# A nanobody against a Vibrio AlpA family phage regulatory protein

The starting design was a 120-residue nanobody that sat against an AlpA family phage regulatory protein from Vibrio, mainly through its CDR2 loop.

Target sequence: MNTGNQMITNTGTTIEPLTITTREVLETTGFSRSTLTRQEANNGFPKATVARGMYSRKAVYDWLRENGLM

Starting design: QVQLQESGGGLVQAGGSLRLSCAASGSTSSILGNGWYRQAPGKEREQVAGITSGGLTSYADSVKGRFTISRDNDTVYLQMNSLKPEDTAVYYCAAAALLPDGTGLIPKYWGQGTQVTVSS

The predicted pose of the binder on its target:
Amino acid sequence: MNTGNQMITNTGTTIEPLTITTREVLETTGFSRSTLTRQEANNGFPKATVARGMYSRKAVYDWLRENGLM
Amino acid sequence: QVQLQESGGGLVQAGGSLRLSCAASGSTSSILGNGWYRQAPGKEREQVAGITSGGLTSYADSVKGRFTISRDNDTVYLQMNSLKPEDTAVYYCAAAALLPDGTGLIPKYWGQGTQVTVSS
Repeated sequence: MNTGNQMITNTGTTIEPLTITTREVLETTGFSRSTLTRQEANNGFPKATVARGMYSRKAVYDWLRENGLM
Repeated sequence: QVQLQESGGGLVQAGGSLRLSCAASGSTSSILGNGWYRQAPGKEREQVAGITSGGLTSYADSVKGRFTISRDNDTVYLQMNSLKPEDTAVYYCAAAALLPDGTGLIPKYWGQGTQVTVSS
């Protein structure tokens, strides 16, 4: 299993942590860093409220679904 | 502008398989996510599967384990296995793209739809 807190996710392939780092957000979404910053500022992308550089995985995935990215 | 064209729909018996394709053209480098949706008569359009530019996938519970979304360059696929009569619907591909200035997302671009009919 990967790093961080482990949990079954809706992807059904691996146990994923409840949190997701900025690095993982960029890798999994394909966003550039500037795109992520602009979506956080302007388009309601979840803020890193768990800790600096750490997002709720559920909130990020929900946002992606709501915006048609997954 | 992005244009999407679905293909691969048709009539298939229950238990069978179909592979849908969605070819994208135009400003495809701005696409950050793709999806497949379906709409049966008298029902609301529902998301079936999605894939981000980074390769993260999601599926509706009703198709998990039977359908697989994938992407190769500008073509997105939906492999549909173990088809059931309740999968009968018009299937639409969609793409979400970044606005030119990067401030937001353009609402989904949609294909015209391809009919999938699963007979018992």

Numbering is sequential along each chain, not by an antibody scheme. In the binder's CDR2, Thr52 and Gly54 hydrogen-bonded to the target backbone at Thr28 and Thr29, at the end of a helix, while Leu56 and Ser58 lay against target Met70. Binder Leu32 in CDR1 met target Phe31, and CDR3 covered target Asn67 to Leu69. All structures and binding effects here were computed and would need confirming by experiment.

## 1. Positions 54 and 58

This mutant had leucine in place of Gly54, whose backbone bonded to target Thr29, and threonine in place of Ser58, which touched target Met70. Predicted recognition of the target was far poorer, and the starting design remained the running best. No reliable pose emerged, and neither change could be blamed separately.

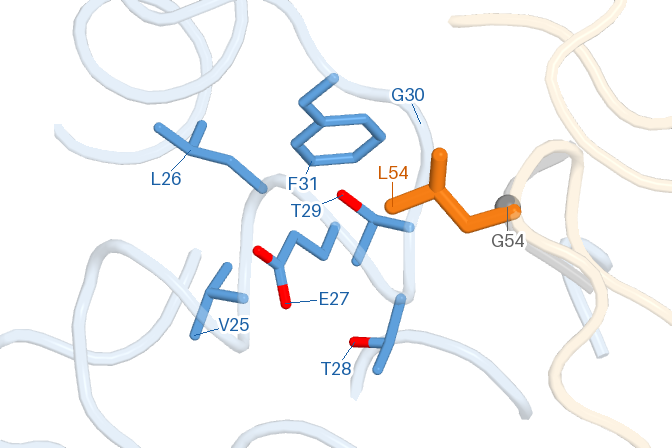
Leucine (orange) in place of Gly54 (gray), laid onto the earlier pose beside target Val25 to Phe31 (blue). These views use one predicted model apiece and draw its polar contacts as dashes; the discussion ignores those that don't recur across predictions.

## 2. Position 105

Valine went in place of Leu105, a CDR3 residue resting on target Asn67 and Leu69. Following this change, the target was expected to be bound about as well as by the running best, so leucine stayed. Valine met target Phe31, Trp63 and Leu69, suggesting that this hydrophobic patch accepted either side chain.

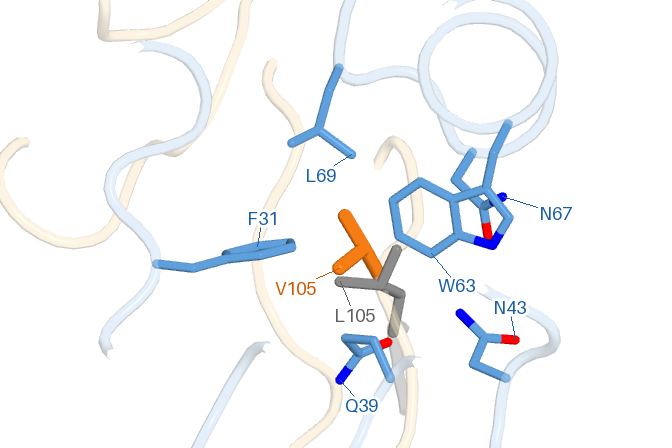
Valine in place of Leu105, with target Phe31, Trp63, Asn67 and Leu69.

## 3. Position 54

Leucine in place of Gly54, the backbone partner of target Thr29, was tried alone. The prediction was that it weakened binding greatly, and it was dropped. The binder could not be placed with confidence. Glycine probably allowed a close approach or backbone conformation that leucine could not.

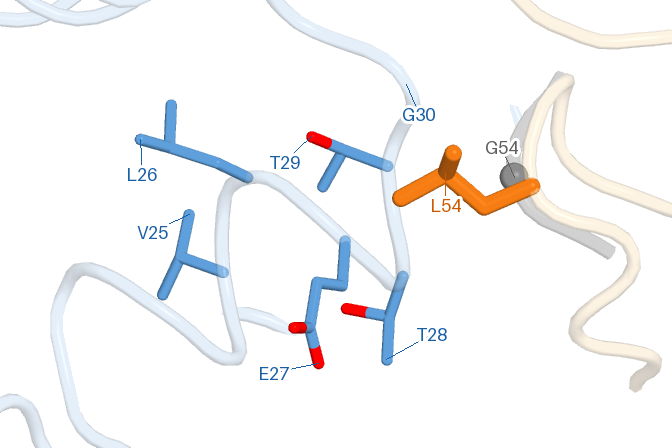
Leucine in place of Gly54, laid onto the earlier pose beside target Val25 to Gly30.

## 4. Position 50

Alanine went in place of Gly50, a CDR2 residue that only grazed target Met70. In the modelled complex, this mutant bound more favorably than the running best and replaced it. The added methyl group lay against Met70, probably filling a small hydrophobic gap. Binder Ser53 also gained a hydrogen bond to the backbone of target Thr29, although framework Gln47 lost its bond to Met70.

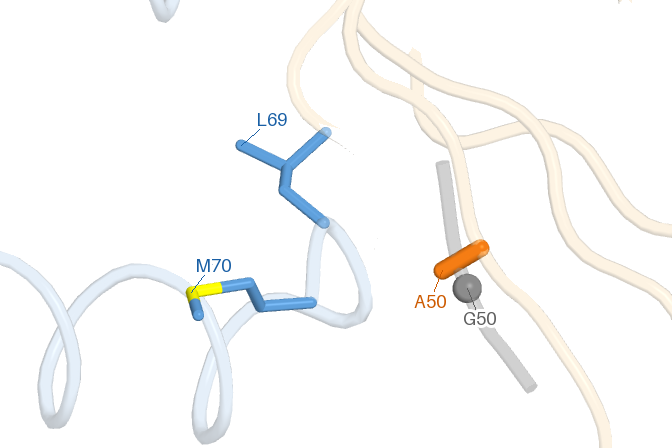
Alanine in place of Gly50, with target Leu69 and Met70.

## 5. Position 52

Tryptophan went in place of Thr52, which hydrogen-bonded to the backbone of target Thr28 and touched Thr29 and Leu69. In this mutant, computed recognition was much poorer, so threonine stayed. No dependable pose was found. The indole was probably too bulky for a site that suited a small hydrogen-bonding side chain.

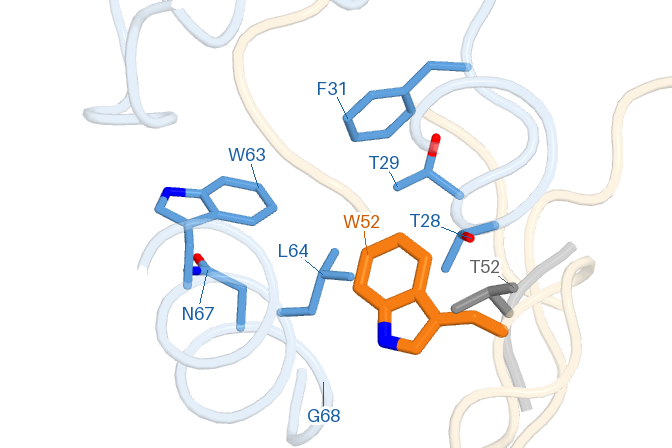
Tryptophan in place of Thr52, with target Thr28, Thr29, Phe31 and Trp63.

## 6. Positions 54 and 96

This mutant had isoleucine in place of Gly54, bonded to target Thr29, and serine in place of CDR3's Ala96, which brushed target Asn67 and Leu69. Following these changes, the target was predicted to be bound far worse than by the running best, and both were discarded. The pose was uncertain. By analogy with leucine, isoleucine at 54 was the likelier cause.

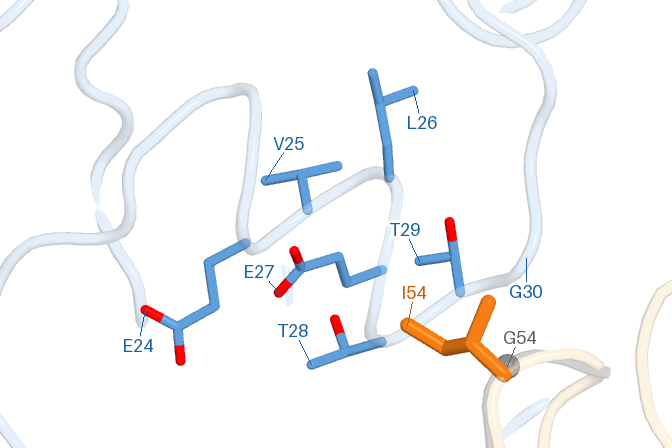
Isoleucine in place of Gly54, laid onto the earlier pose beside target Glu24 to Gly30.

## 7. Positions 98 and 104

CDR3 received histidine in place of Leu98, which touched target Thr35, and tyrosine in place of Gly104, which skimmed target Gln39 and Asn43. The expectation was that binding was essentially unchanged, and neither was kept. Histidine found no lasting contact, while tyrosine lay against target Asn42 and Asn43 and bonded through its backbone to Gln39. Loss and gain may have cancelled.

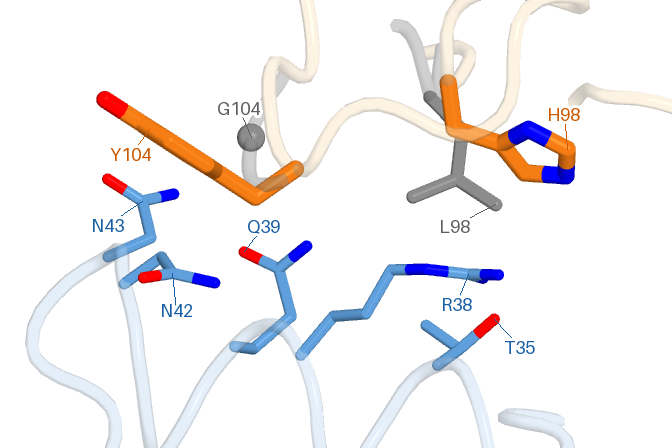
Tyrosine in place of Gly104 and histidine in place of Leu98, with target Thr35, Gln39, Asn42 and Asn43.

## 8. Positions 53 and 98

Arginine went in place of Ser53, which bonded to the backbone of target Thr29, and glutamate in place of Leu98, which rested on target Thr35. As modelled, this mutant bound more favorably and became the running best. Arg53 made a backbone-to-backbone bond with Thr29 and touched target Gly30. Glu98 hydrogen-bonded to target Thr35 and Gln39 and formed a salt bridge with Arg38. A polar side chain plausibly suited that polar helix face, but neither change could be credited alone.

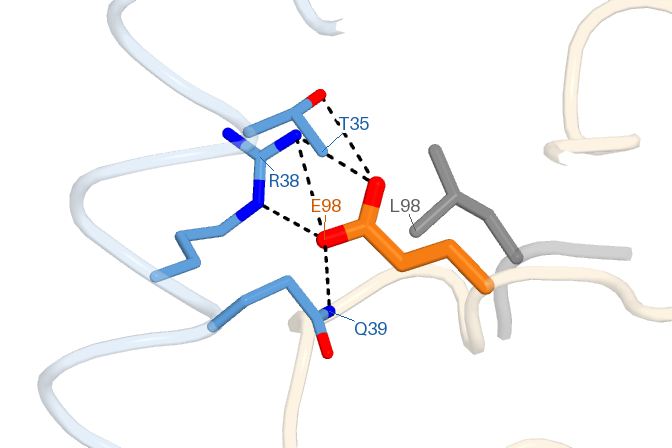
Glutamate in place of Leu98, with target Thr35, Arg38 and Gln39.

## 9. Positions 56 and 98

This mutant had phenylalanine in place of Leu56, which touched target Thr28 and Met70, and lysine in place of Glu98, the partner of target Thr35, Arg38 and Gln39. Predicted recognition was intact but no better, so the running best stood. Phenylalanine kept leucine's contacts, and lysine still bonded to Thr35 despite bringing positive charge near Arg38. The salt bridge therefore appeared dispensable.

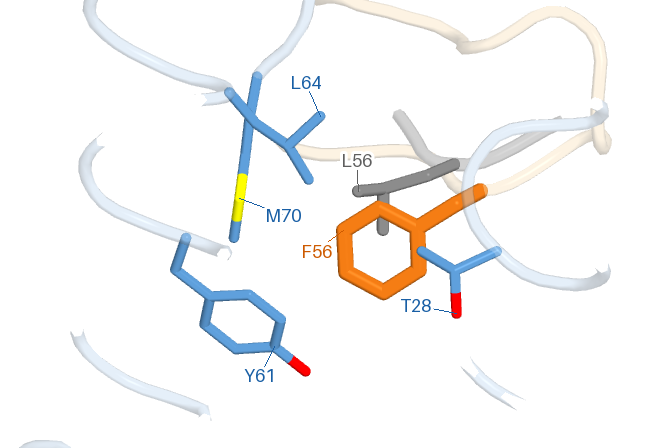
Phenylalanine in place of Leu56, with target Thr28, Tyr61, Leu64 and Met70.

## 10. Positions 54 and 98

Methionine went in place of Gly54, bonded to target Thr29, and aspartate in place of Glu98, which engaged target Thr35, Arg38 and Gln39. Following these changes, the target was expected to be bound much worse than by the running best, and neither was retained. Aspartate held Thr35 and Arg38 but lost Gln39. Methionine touched target Glu27 and Gly30, and the backbone bonds from binder positions 53 and 54 to Thr29 disappeared, probably the more damaging loss.

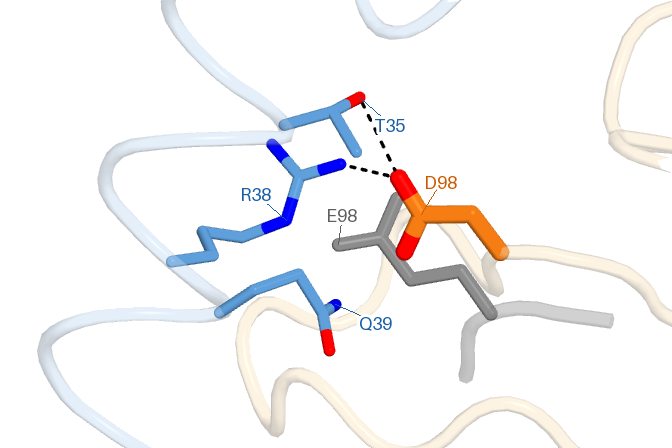
Aspartate in place of Glu98, with target Thr35, Arg38 and Gln39.

## 11. Positions 53 and 96

Serine returned in place of Arg53, which contacted target Thr29 and Gly30, alongside serine in place of Ala96, which now rested on target Leu69. The computed estimate was that binding stayed about the same, and the running best was unchanged. Ser53 preserved the backbone bond to Thr29, while Ser96 scarcely reached Leu69. At 53, the backbone seemed to matter more than the side chain.

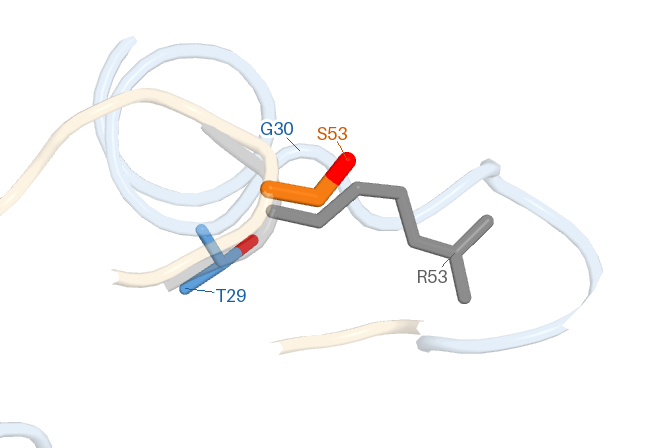
Serine in place of Arg53, with target Thr29 and Gly30.

## 12. Positions 54 and 98

Lysine went in place of Gly54, the partner of target Thr29, and tyrosine in place of Glu98, which met target Thr35, Arg38 and Gln39. In the modelled complex, this mutant bound far less favorably than the running best and was set aside. No trustworthy pose explained the result, though earlier mutants pointed to the loss of glycine.

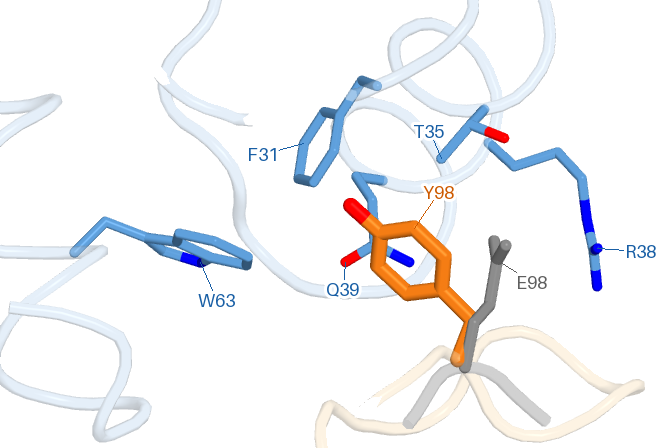
Tyrosine in place of Glu98, with target Phe31, Thr35, Arg38, Gln39 and Trp63.

## 13. Positions 96 and 99

CDR3 received valine in place of Ala96, which touched target Leu69, and isoleucine in place of Leu99, which had no persistent target contact. Predicted recognition was better, making this mutant the running best. Val96 still lay on Leu69, and Ile99 still lacked a steady partner. Binder Thr103 and Gly104 gained backbone hydrogen bonds to target Asn42 and Gln39, respectively. Fuller packing or a loop steadied by beta-branched residues may have helped, but the two changes were not separated.

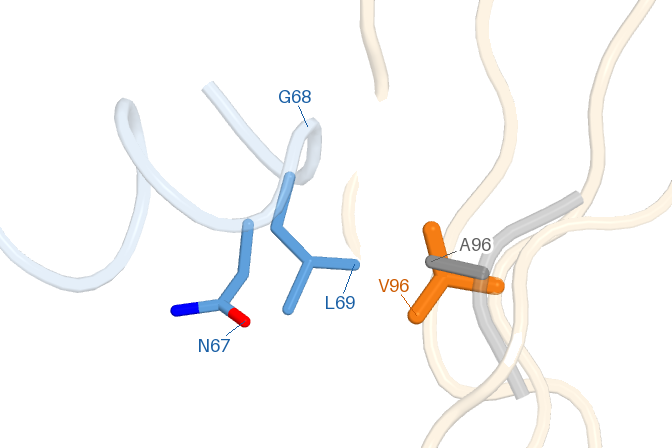
Valine in place of Ala96, with target Asn67, Gly68 and Leu69.

## 14. Position 52

Proline went in place of Thr52, which bonded to target Thr28 and lay against Thr29 and Leu69. Following this change, the target was predicted to be bound far worse than by the running best, so threonine remained. Proline made only glancing contact with all three, and binder Leu56 lost target Met70. Lacking both a hydroxyl and a backbone NH, proline could donate no hydrogen bond and may have distorted CDR2.

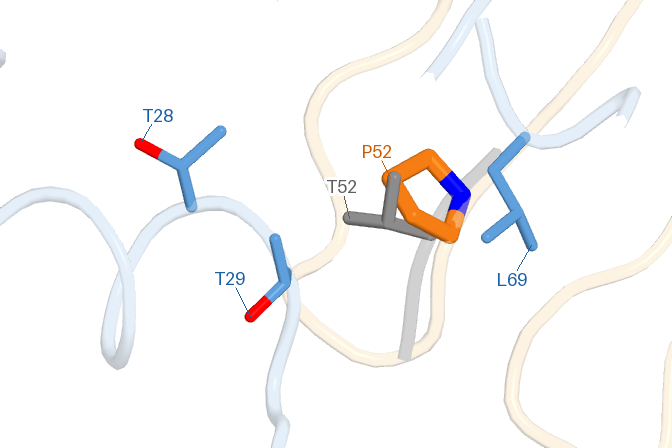
Proline in place of Thr52, with target Thr28, Thr29 and Leu69.

## 15. Positions 52 and 96

This mutant had valine in place of Thr52, the hydrogen-bond partner of target Thr28, and proline in place of Val96, which rested on target Leu69. The prediction was that the pair weakened binding, and neither was adopted. Val52 still touched target Thr29 and Leu69 but lost the bond. Pro96 met target Gly68 and Leu69, and binder Thr103 lost its bond to Asn42. Valine resembles threonine in shape, so the missing hydroxyl was a plausible cause, though proline may have contributed.

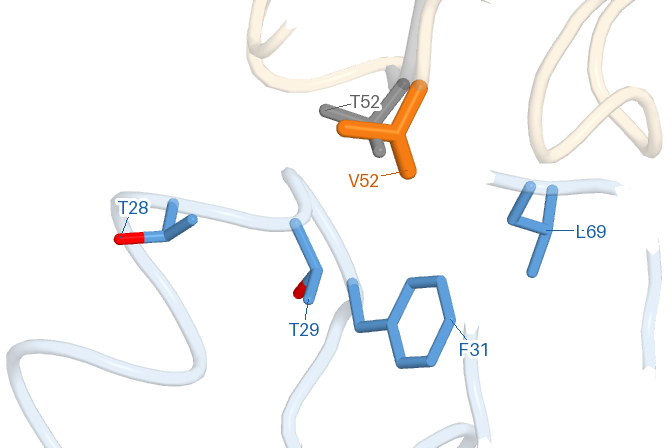
Valine in place of Thr52, with target Thr28, Thr29, Phe31 and Leu69.

## 16. Positions 102 and 108

CDR3 received arginine in place of Gly102, which grazed target Arg38 and Asn42, and glutamine in place of Lys108, which brushed target Asn67 and Gly68. As modelled, this mutant bound about as favorably as the running best and was not carried forward. Arg102 made a backbone bond to Asn42, perhaps offset by repulsion from Arg38, while Gln108 only skimmed Gly68.

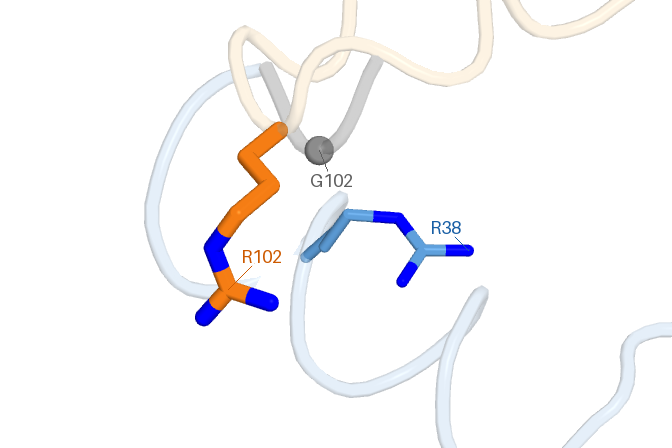
Arginine in place of Gly102, with target Arg38.

## The overall best design

Final sequence: QVQLQESGGGLVQAGGSLRLSCAASGSTSSILGNGWYRQAPGKEREQVAAITRGGLTSYADSVKGRFTISRDNDTVYLQMNSLKPEDTAVYYCAAVAEIPDGTGLIPKYWGQGTQVTVSS

The overall best was mutant 13, carrying Ala50, Arg53, Val96, Glu98 and Ile99. It was predicted to bind far better than the starting design, with a confidently modelled interface.

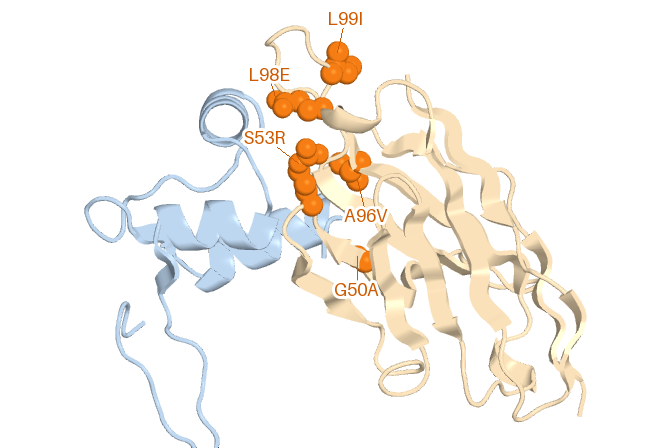
The final complex, with the target pale blue, the binder pale orange and side chains that differ from the start as orange spheres.

## What this target wants from a binder

The predictions favored a CDR2 fitted closely to the backbone of target Thr28 and Thr29, with a small hydrogen-bonding threonine at 52 and glycine at 54. Position 53 accepted serine or arginine.

They also favored hydrophobic cover for the target's C-terminal end: binder Ala50 and Leu56 on Met70, Val96 on Leu69, and Ile106 on Trp63. Of these, only Ala50 had its benefit isolated. Along the target helix bearing Thr35, Gln39 and Asn42, the favored design offered CDR3 backbone hydrogen bonds and a long polar side chain at 98, where negative charge did not appear essential.

The changes to avoid, by these predictions, were larger residues in place of Gly54, tryptophan or proline in place of Thr52, and probably any removal of that threonine's hydroxyl.